Side-chain swaps in a minibinder against a Kocuria DUF3263 protein

The target is a DUF3263 domain-containing protein from Kocuria.

Target sequence: MPDGEAAPGGKDPGEGTGLDAVDREILSLENLQWKYQGAKEMEIRRRLNLSPTHYYQRLNVLIDTRAALEHDPMLVARLRRQRGDHG

Starting minibinder sequence: PSILEILLAHSKKLKKQADSDPVSKVPDIQEFQLFTLEELNKALPSSYRGKIKKVYKKAADPKLEKKSLKPILKGIIPLLKKAVAIERAQ

Backbone model:
Amino acid sequence: MPDGEAAPGGKDPGEGTGLDAVDREILSLENLQWKYQGAKEMEIRRRLNLSPTHYYQRLNVLIDTRAALEHDPMLVARLRRQRGDHG
Amino acid sequence: PSILEILLAHSKKLKKQADSDPVSKVPDIQEFQLFTLEELNKALPSSYRGKIKKVYKKAADPKLEKKSLKPILKGIIPLLKKAVAIERAQ
Repeated sequence: MPDGEAAPGGKDPGEGTGLDAVDREILSLENLQWKYQGAKEMEIRRRLNLSPTHYYQRLNVLIDTRAALEHDPMLVARLRRQRGDHG
Repeated sequence: PSILEILLAHSKKLKKQADSDPVSKVPDIQEFQLFTLEELNKALPSSYRGKIKKVYKKAADPKLEKKSLKPILKGIIPLLKKAVAIERAQ
């Protein structure tokens, strides 16, 4: 069992495990350097049609998944530390 | 794959990159190493804590900033392999 979960909406064999297109875009936005938070929030609304509240709620769930860790372990490690996962 | 298997695979990838590139700054490497250290401390018997700490201190050595991460990853990868082996035996 390579990945464990199928993403909704696609029949693409290479895409169906763990991360859908929205989750991949969320991680992509977190990898960008933002001049200020307002610019980031504008891009969140424009690219994803999400409120910032729903974006961060989704991000918080996403970075606890193995799919996100497998996709970008360096980013996920940073995001978990920024959230305050002391350990 | 388990968290340990993911960390092992990525550590091997980083080591391969370090072998082919003399030096570059690797963003988030400290965060990745801290996360890996936490997972190793959870997965390995407490007798390994000295070894894990020694590898971490080597990783924080400022003399290594202009060199490859290869010696550090050579220390981390065997610990991850041991941890994965223990996990699979359970």

All structures here are predicted, and every effect on binding is computed from the modelled interface rather than measured.

Variant 1. Swapping N to A at position 41, in the binder's second helix, raises predicted affinity over the starting design. Neither side chain makes lasting contact with the target, although binder F35 trades target L69 for R81. Alanine favors a helix more than asparagine does, so the benefit may come from a steadier helix. This variant becomes the baseline.

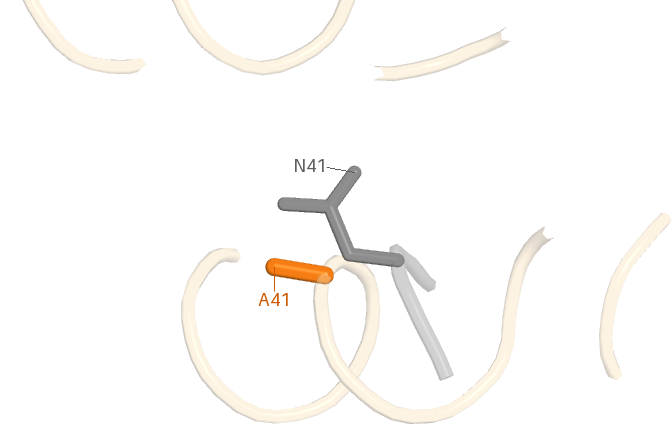
N to A at position 41, with the old side chain gray and the new one orange; target residues, blue in close-ups, are too distant to appear here. Throughout, dashed lines are the polar contacts of just the one model drawn; some don't hold up in repeat predictions, and the text doesn't count them.

Variant 2. With I to N at position 6, in the first helix, predicted affinity is much lower. The isoleucine rests against target L69 and E70, whereas the asparagine variant cannot be placed reliably on the target. A small polar amide is probably a poor substitute for hydrocarbon beside a leucine. I6 stays.

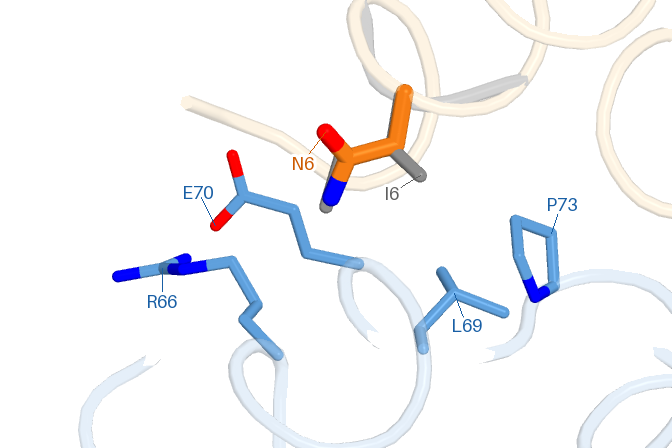
I to N at position 6, with the variant overlaid on the baseline pose beside target R66, L69, E70 and P73.

Variant 3. Changing E to N at position 38, in the second helix, lowers predicted affinity. The glutamate forms a salt bridge with target R81 and lies against H86. Asparagine, shorter and neutral, loses the bridge and only grazes the histidine, while binder F35 slips from target R81 back to L69. Reduced reach and lost charge may both contribute, and the swap is dropped.

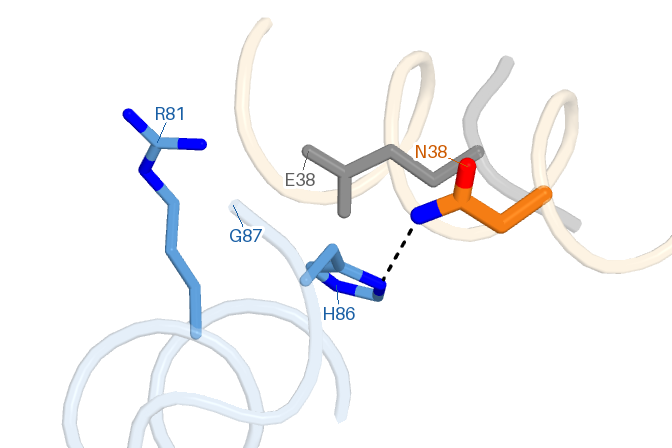
E to N at position 38, with target R81, H86 and G87.

Variant 4. The swap of H to L at position 10, in the first helix, sends predicted affinity much lower. The histidine ring sits against target P73 and M74, but with leucine no dependable binding arrangement emerges. Since both target residues are nonpolar, the result suggests that hydrophobicity is not enough and that shape matters. The baseline keeps H10.

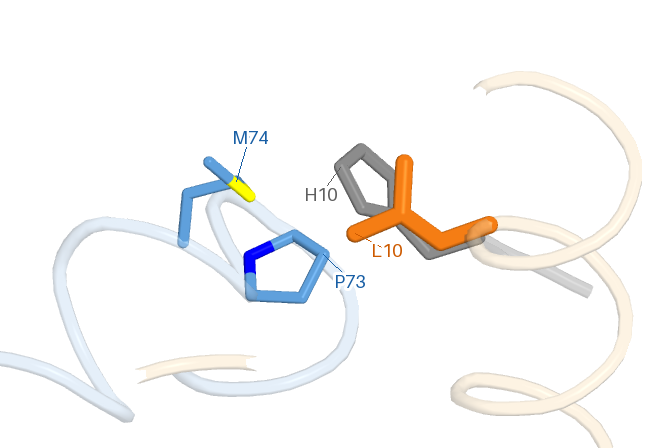
H to L at position 10, with target P73 and M74.

Variant 5. For E to K at position 38, predicted affinity is lower than the baseline's. Lysine stays against target H86 and hydrogen bonds to its backbone, but cannot replace the salt bridge to R81. That arginine also loses its bridge with binder E31 and its contact with binder L34. Meanwhile binder F35 leaves target A77 for L69, and binder E31 picks up A77. The losses around the arginine seem to outweigh the new hydrogen bond, and E38 remains.

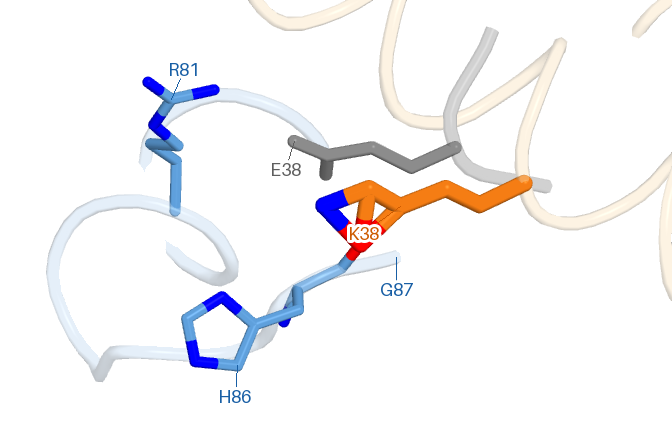
E to K at position 38, beside target R81, H86 and G87.

Variant 6. A change of I to K at position 6 gives much lower predicted affinity. The fit of isoleucine against target L69 and E70 gives way to a complex too uncertain to interpret. Lysine could in principle pair with that glutamate, but the site appears to favor compact nonpolar packing over a flexible, charged chain. The baseline is unchanged.

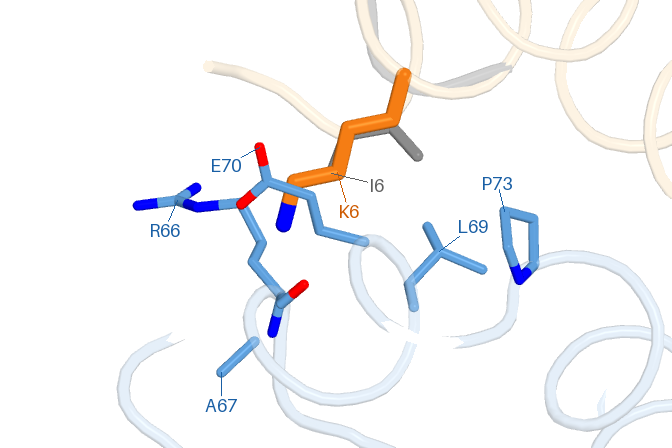
I to K at position 6, with the variant overlaid on the baseline pose near target R66, A67, L69, E70 and P73.

Variant 7. Predicted affinity comes out lower with E to T at position 38. Where glutamate reaches target R81 and H86, threonine holds no persistent contact, and binder F35 also parts from R81. Threonine is probably too short to span the gap, and its branching near the backbone is less suited to a helix. The swap is set aside.

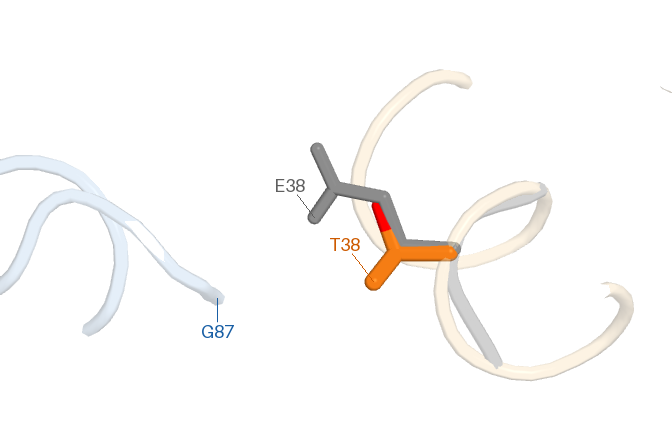
E to T at position 38, with the baseline binder overlaid on the variant's pose near target G87.

Variant 8. Swapping F to V at position 32, in the second helix, makes predicted affinity much lower. In the baseline, the phenyl ring spreads across target P73, M74 and A77. The valine variant finds no reliable placement, plausibly because so small a side chain cannot cover this nonpolar patch. F32 is retained.

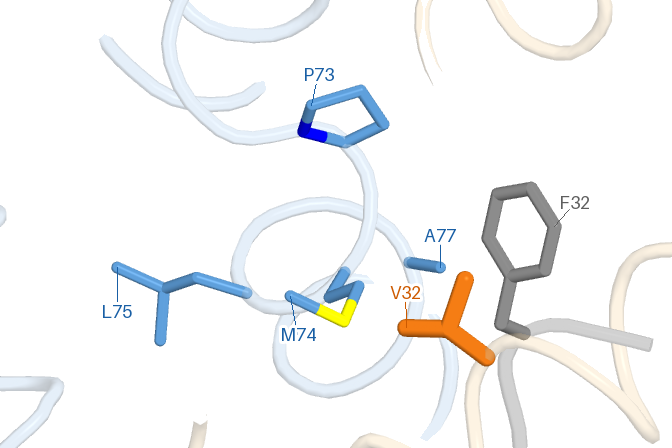
F to V at position 32, with target P73, M74, L75 and A77.

Variant 9. With E to R at position 38, predicted affinity is about the same. Arginine keeps the contact with target H86 and gives up the bridge to R81. Binder L34 and F35 also leave that arginine, while binder E31 and F35 gain target A77 and L69, respectively. A negative charge is therefore dispensable here. Arginine's long chain and flat tip may compensate against the histidine, though the contacts do not clearly explain why it fares better than lysine. The baseline keeps E38.

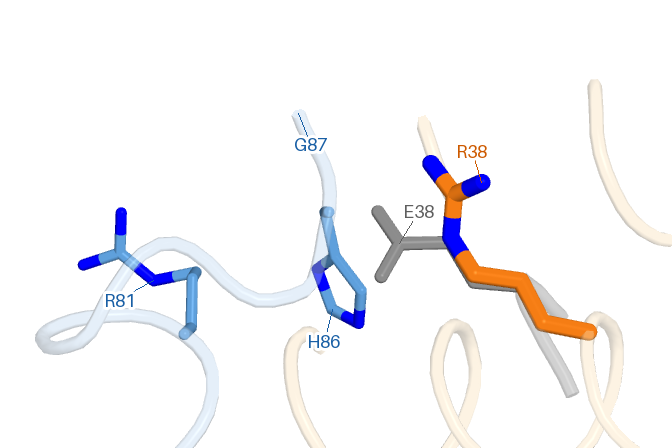
E to R at position 38, near target R81, H86 and G87.

Variant 10. Changing L to I at position 34, in the second helix, yields lower predicted affinity. Both isomers lean on target R81, but in the variant the neighboring binder residue F35 loses touch with it. Moving the branch closer to the backbone may disturb the local packing in this baseline. L34 stays.

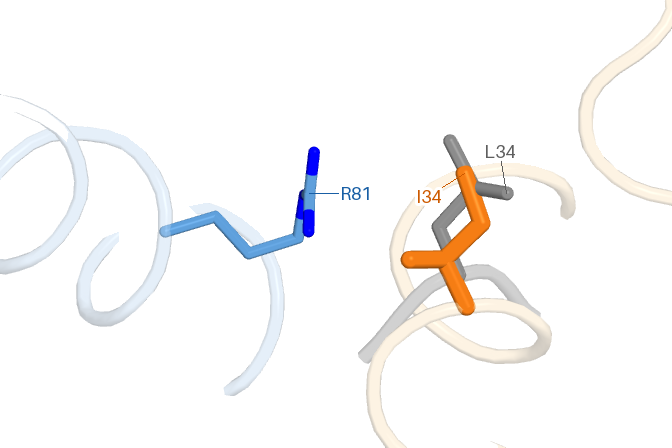
L to I at position 34, with target R81.

Variant 11. The swap of D to A at position 21, in a binder loop, gives higher predicted affinity. Neither residue has a stable partner on the target, and the visible gain lies elsewhere, between binder I6 and target R66. A change in the loop could adjust how the first helix sits, but the contacts do not establish a cause. A21 joins A41 in the baseline.

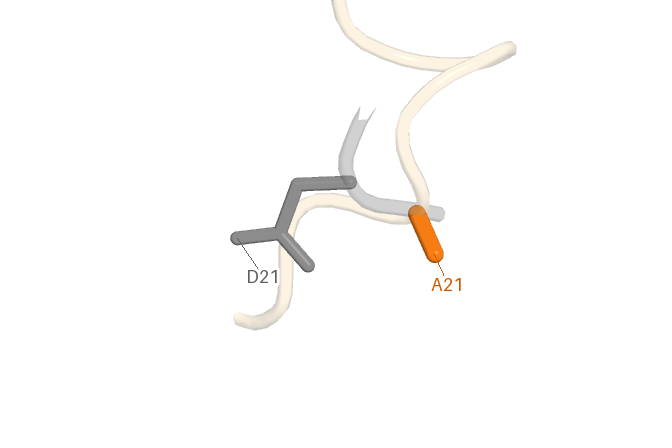
D to A at position 21, with no target residue near enough to show.

Variant 12. Predicted affinity is far lower with I to Y at position 6. Isoleucine now nestles among target R66, L69 and E70, and the tyrosine variant has no trustworthy docked position. Taken with asparagine and lysine, this points to a snug site that tolerates neither polarity nor added bulk well. I6 is kept.

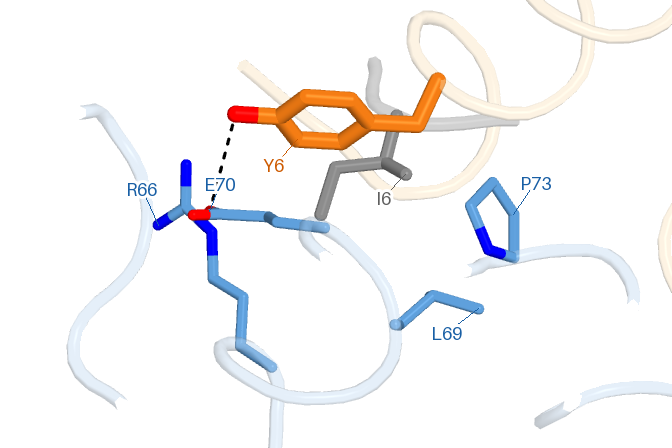
I to Y at position 6, with target R66, L69, E70 and P73.

Variant 13. A change of L to M at position 7, in the first helix, leaves predicted affinity much lower. Leucine sits against target L69, which methionine only brushes. A branched side chain may fill this space better than a flexible, linear one, although the weakened contact alone hardly accounts for so large a drop. The swap is not carried forward.

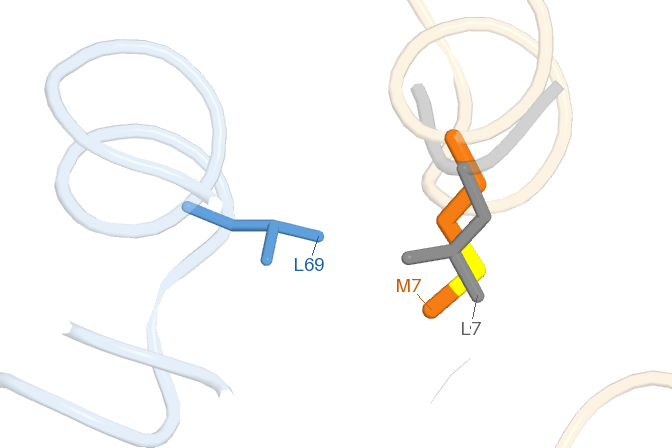
L to M at position 7, with target L69.

Variant 14. Swapping E to K at position 39, in the second helix, leaves predicted affinity essentially unchanged. The glutamate has no regular contact with the target. Lysine brings a positive charge near target R80, while binder K42 gains a contact with target G87. Any repulsion may be weak or offset by that gain. E39 remains in the baseline.

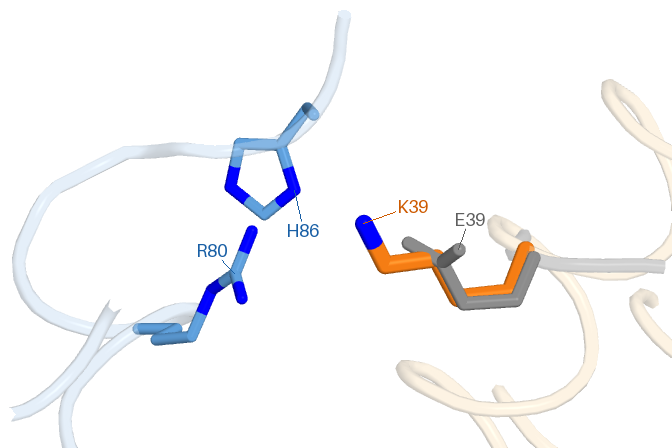
E to K at position 39, with target R80 and H86.

Variant 15. With I to E at position 3, in the first helix, predicted affinity is much higher. Isoleucine touches only target L69. Glutamate preserves that contact, adds packing against target R66 and forms a salt bridge with target R80. It appears to suit a spot where a nonpolar surface is bordered by arginines, offering methylene groups to the leucine and a carboxylate to the positive charge. E3 enters the baseline alongside A21 and A41.

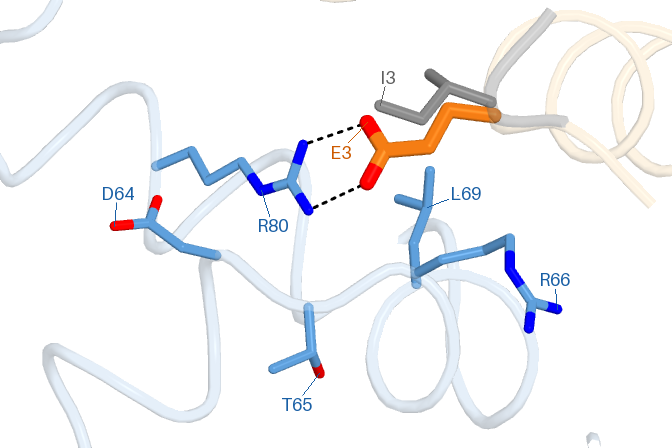
I to E at position 3, with target D64, T65, R66, L69 and R80.

Variant 16. Repeated on the current baseline, L to I at position 34 makes no appreciable difference to predicted affinity. Either side chain meets target R81, and this time binder F35 keeps its hold on that arginine. The contrast with variant 10 suggests that the cost of this swap depends on the rest of the interface. L34 is retained.

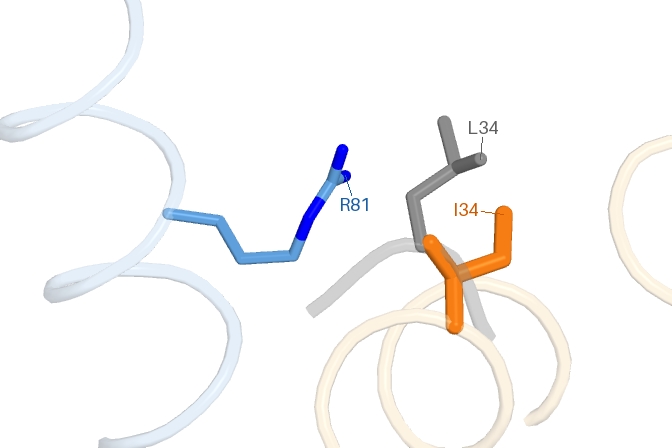
L to I at position 34, beside target R81.

Variant 17. For H to F at position 10, predicted affinity holds about level. Phenylalanine covers target P73 and M74 as histidine does, although binder L14 loses its contact with M74. Set against the leucine result, which comes from an earlier baseline, this suggests that a flat aromatic ring matters more than histidine's nitrogens. H10 stays.

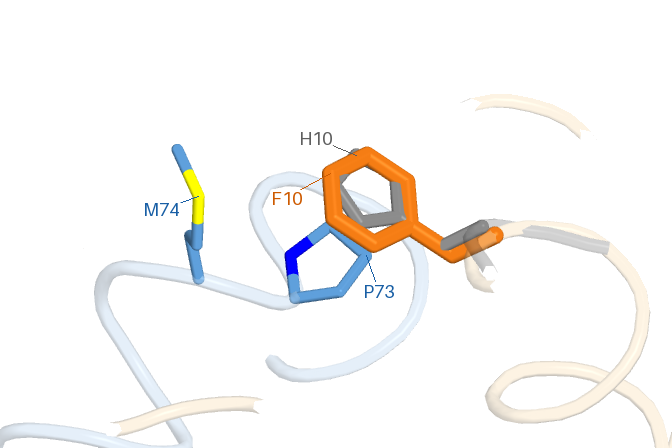
H to F at position 10, with target P73 and M74.

Variant 18. Changing D to A at position 28, in the second helix, gives much the same predicted affinity. Aspartate touches target M74 and forms a salt bridge with R78, while alanine keeps only the methionine contact. The bridge seems to add little, perhaps because its attraction is balanced by the cost of drawing water away from the charges. The baseline keeps D28.

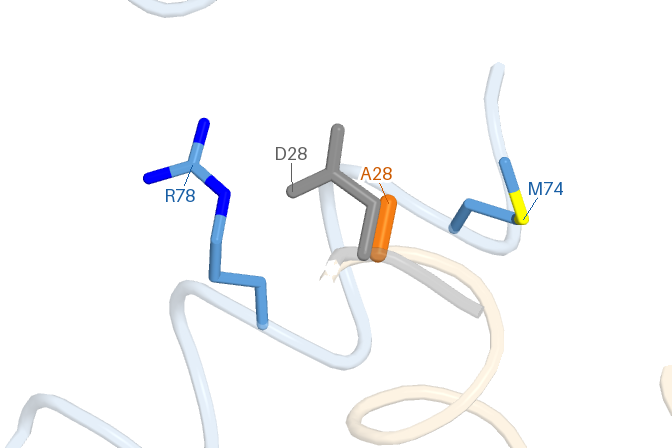
D to A at position 28, with target M74 and R78.

Variant 19. The swap of E to Q at position 3 lowers predicted affinity. Glutamine still lies against target L69, but it loses the packing with R66 and meets R80 through a hydrogen bond in place of the salt bridge. Because the two side chains are nearly the same size, the comparison suggests that the negative charge itself contributes. E3 is kept.

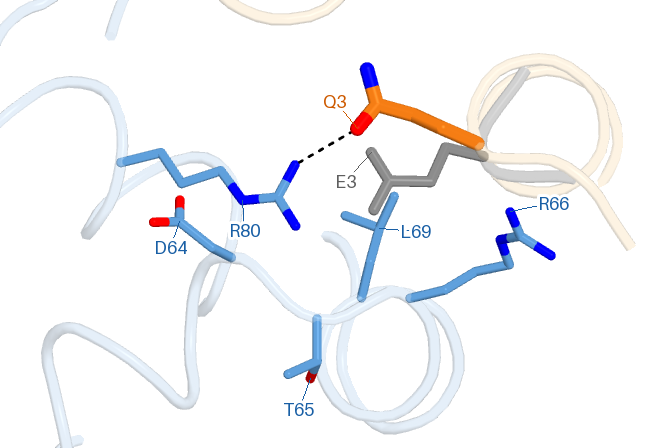
E to Q at position 3, with target D64, T65, R66, L69 and R80.

The best design overall is variant 15, which combines I to E at position 3, D to A at position 21 and N to A at position 41. Its predicted affinity is much higher than that of the starting design, and its interface is modelled with confidence.

Final minibinder sequence: PSELEILLAHSKKLKKQADSAPVSKVPDIQEFQLFTLEELAKALPSSYRGKIKKVYKKAADPKLEKKSLKPILKGIIPLLKKAVAIERAQ

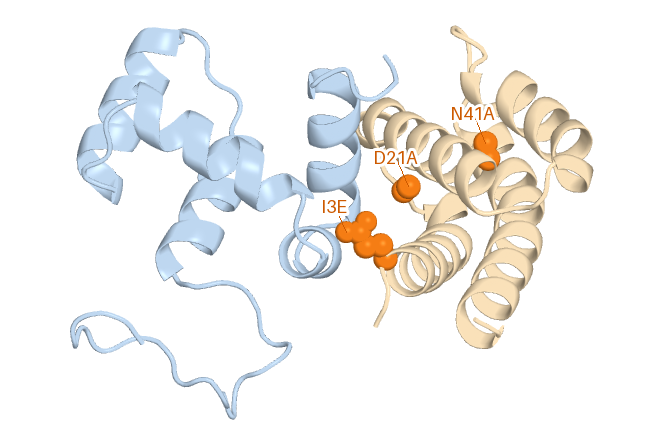
The whole final complex, with the target pale blue, the binder pale orange and the side chains that differ from the start as orange spheres.

The predictions favor a binder whose first two helices closely cover the nonpolar surface of target L69, P73, M74 and A77. On the binder, this means isoleucine at position 6, leucine at 7, an aromatic ring such as histidine or phenylalanine at 10, and the broad ring of phenylalanine at 32. The swaps to avoid most are polar, charged or bulky residues at 6, methionine at 7, leucine at 10 and valine at 32. Even an exchange of one hydrophobic residue for another can be costly in this core.

Around the core, the value of a charge depends on its position. The predictions strongly favor glutamate at binder position 3, where it reaches target R80 while still covering L69. Position 38 does best with glutamate or arginine beside target H86, and less well with asparagine, threonine or lysine. Leucine is the safer choice at 34, next to target R81, whereas the charge can be removed at 28 or reversed at 39 with little predicted effect. Away from the contact surface, alanine is favored over aspartate at 21 and asparagine at 41, possibly through its effect on the binder's own structure.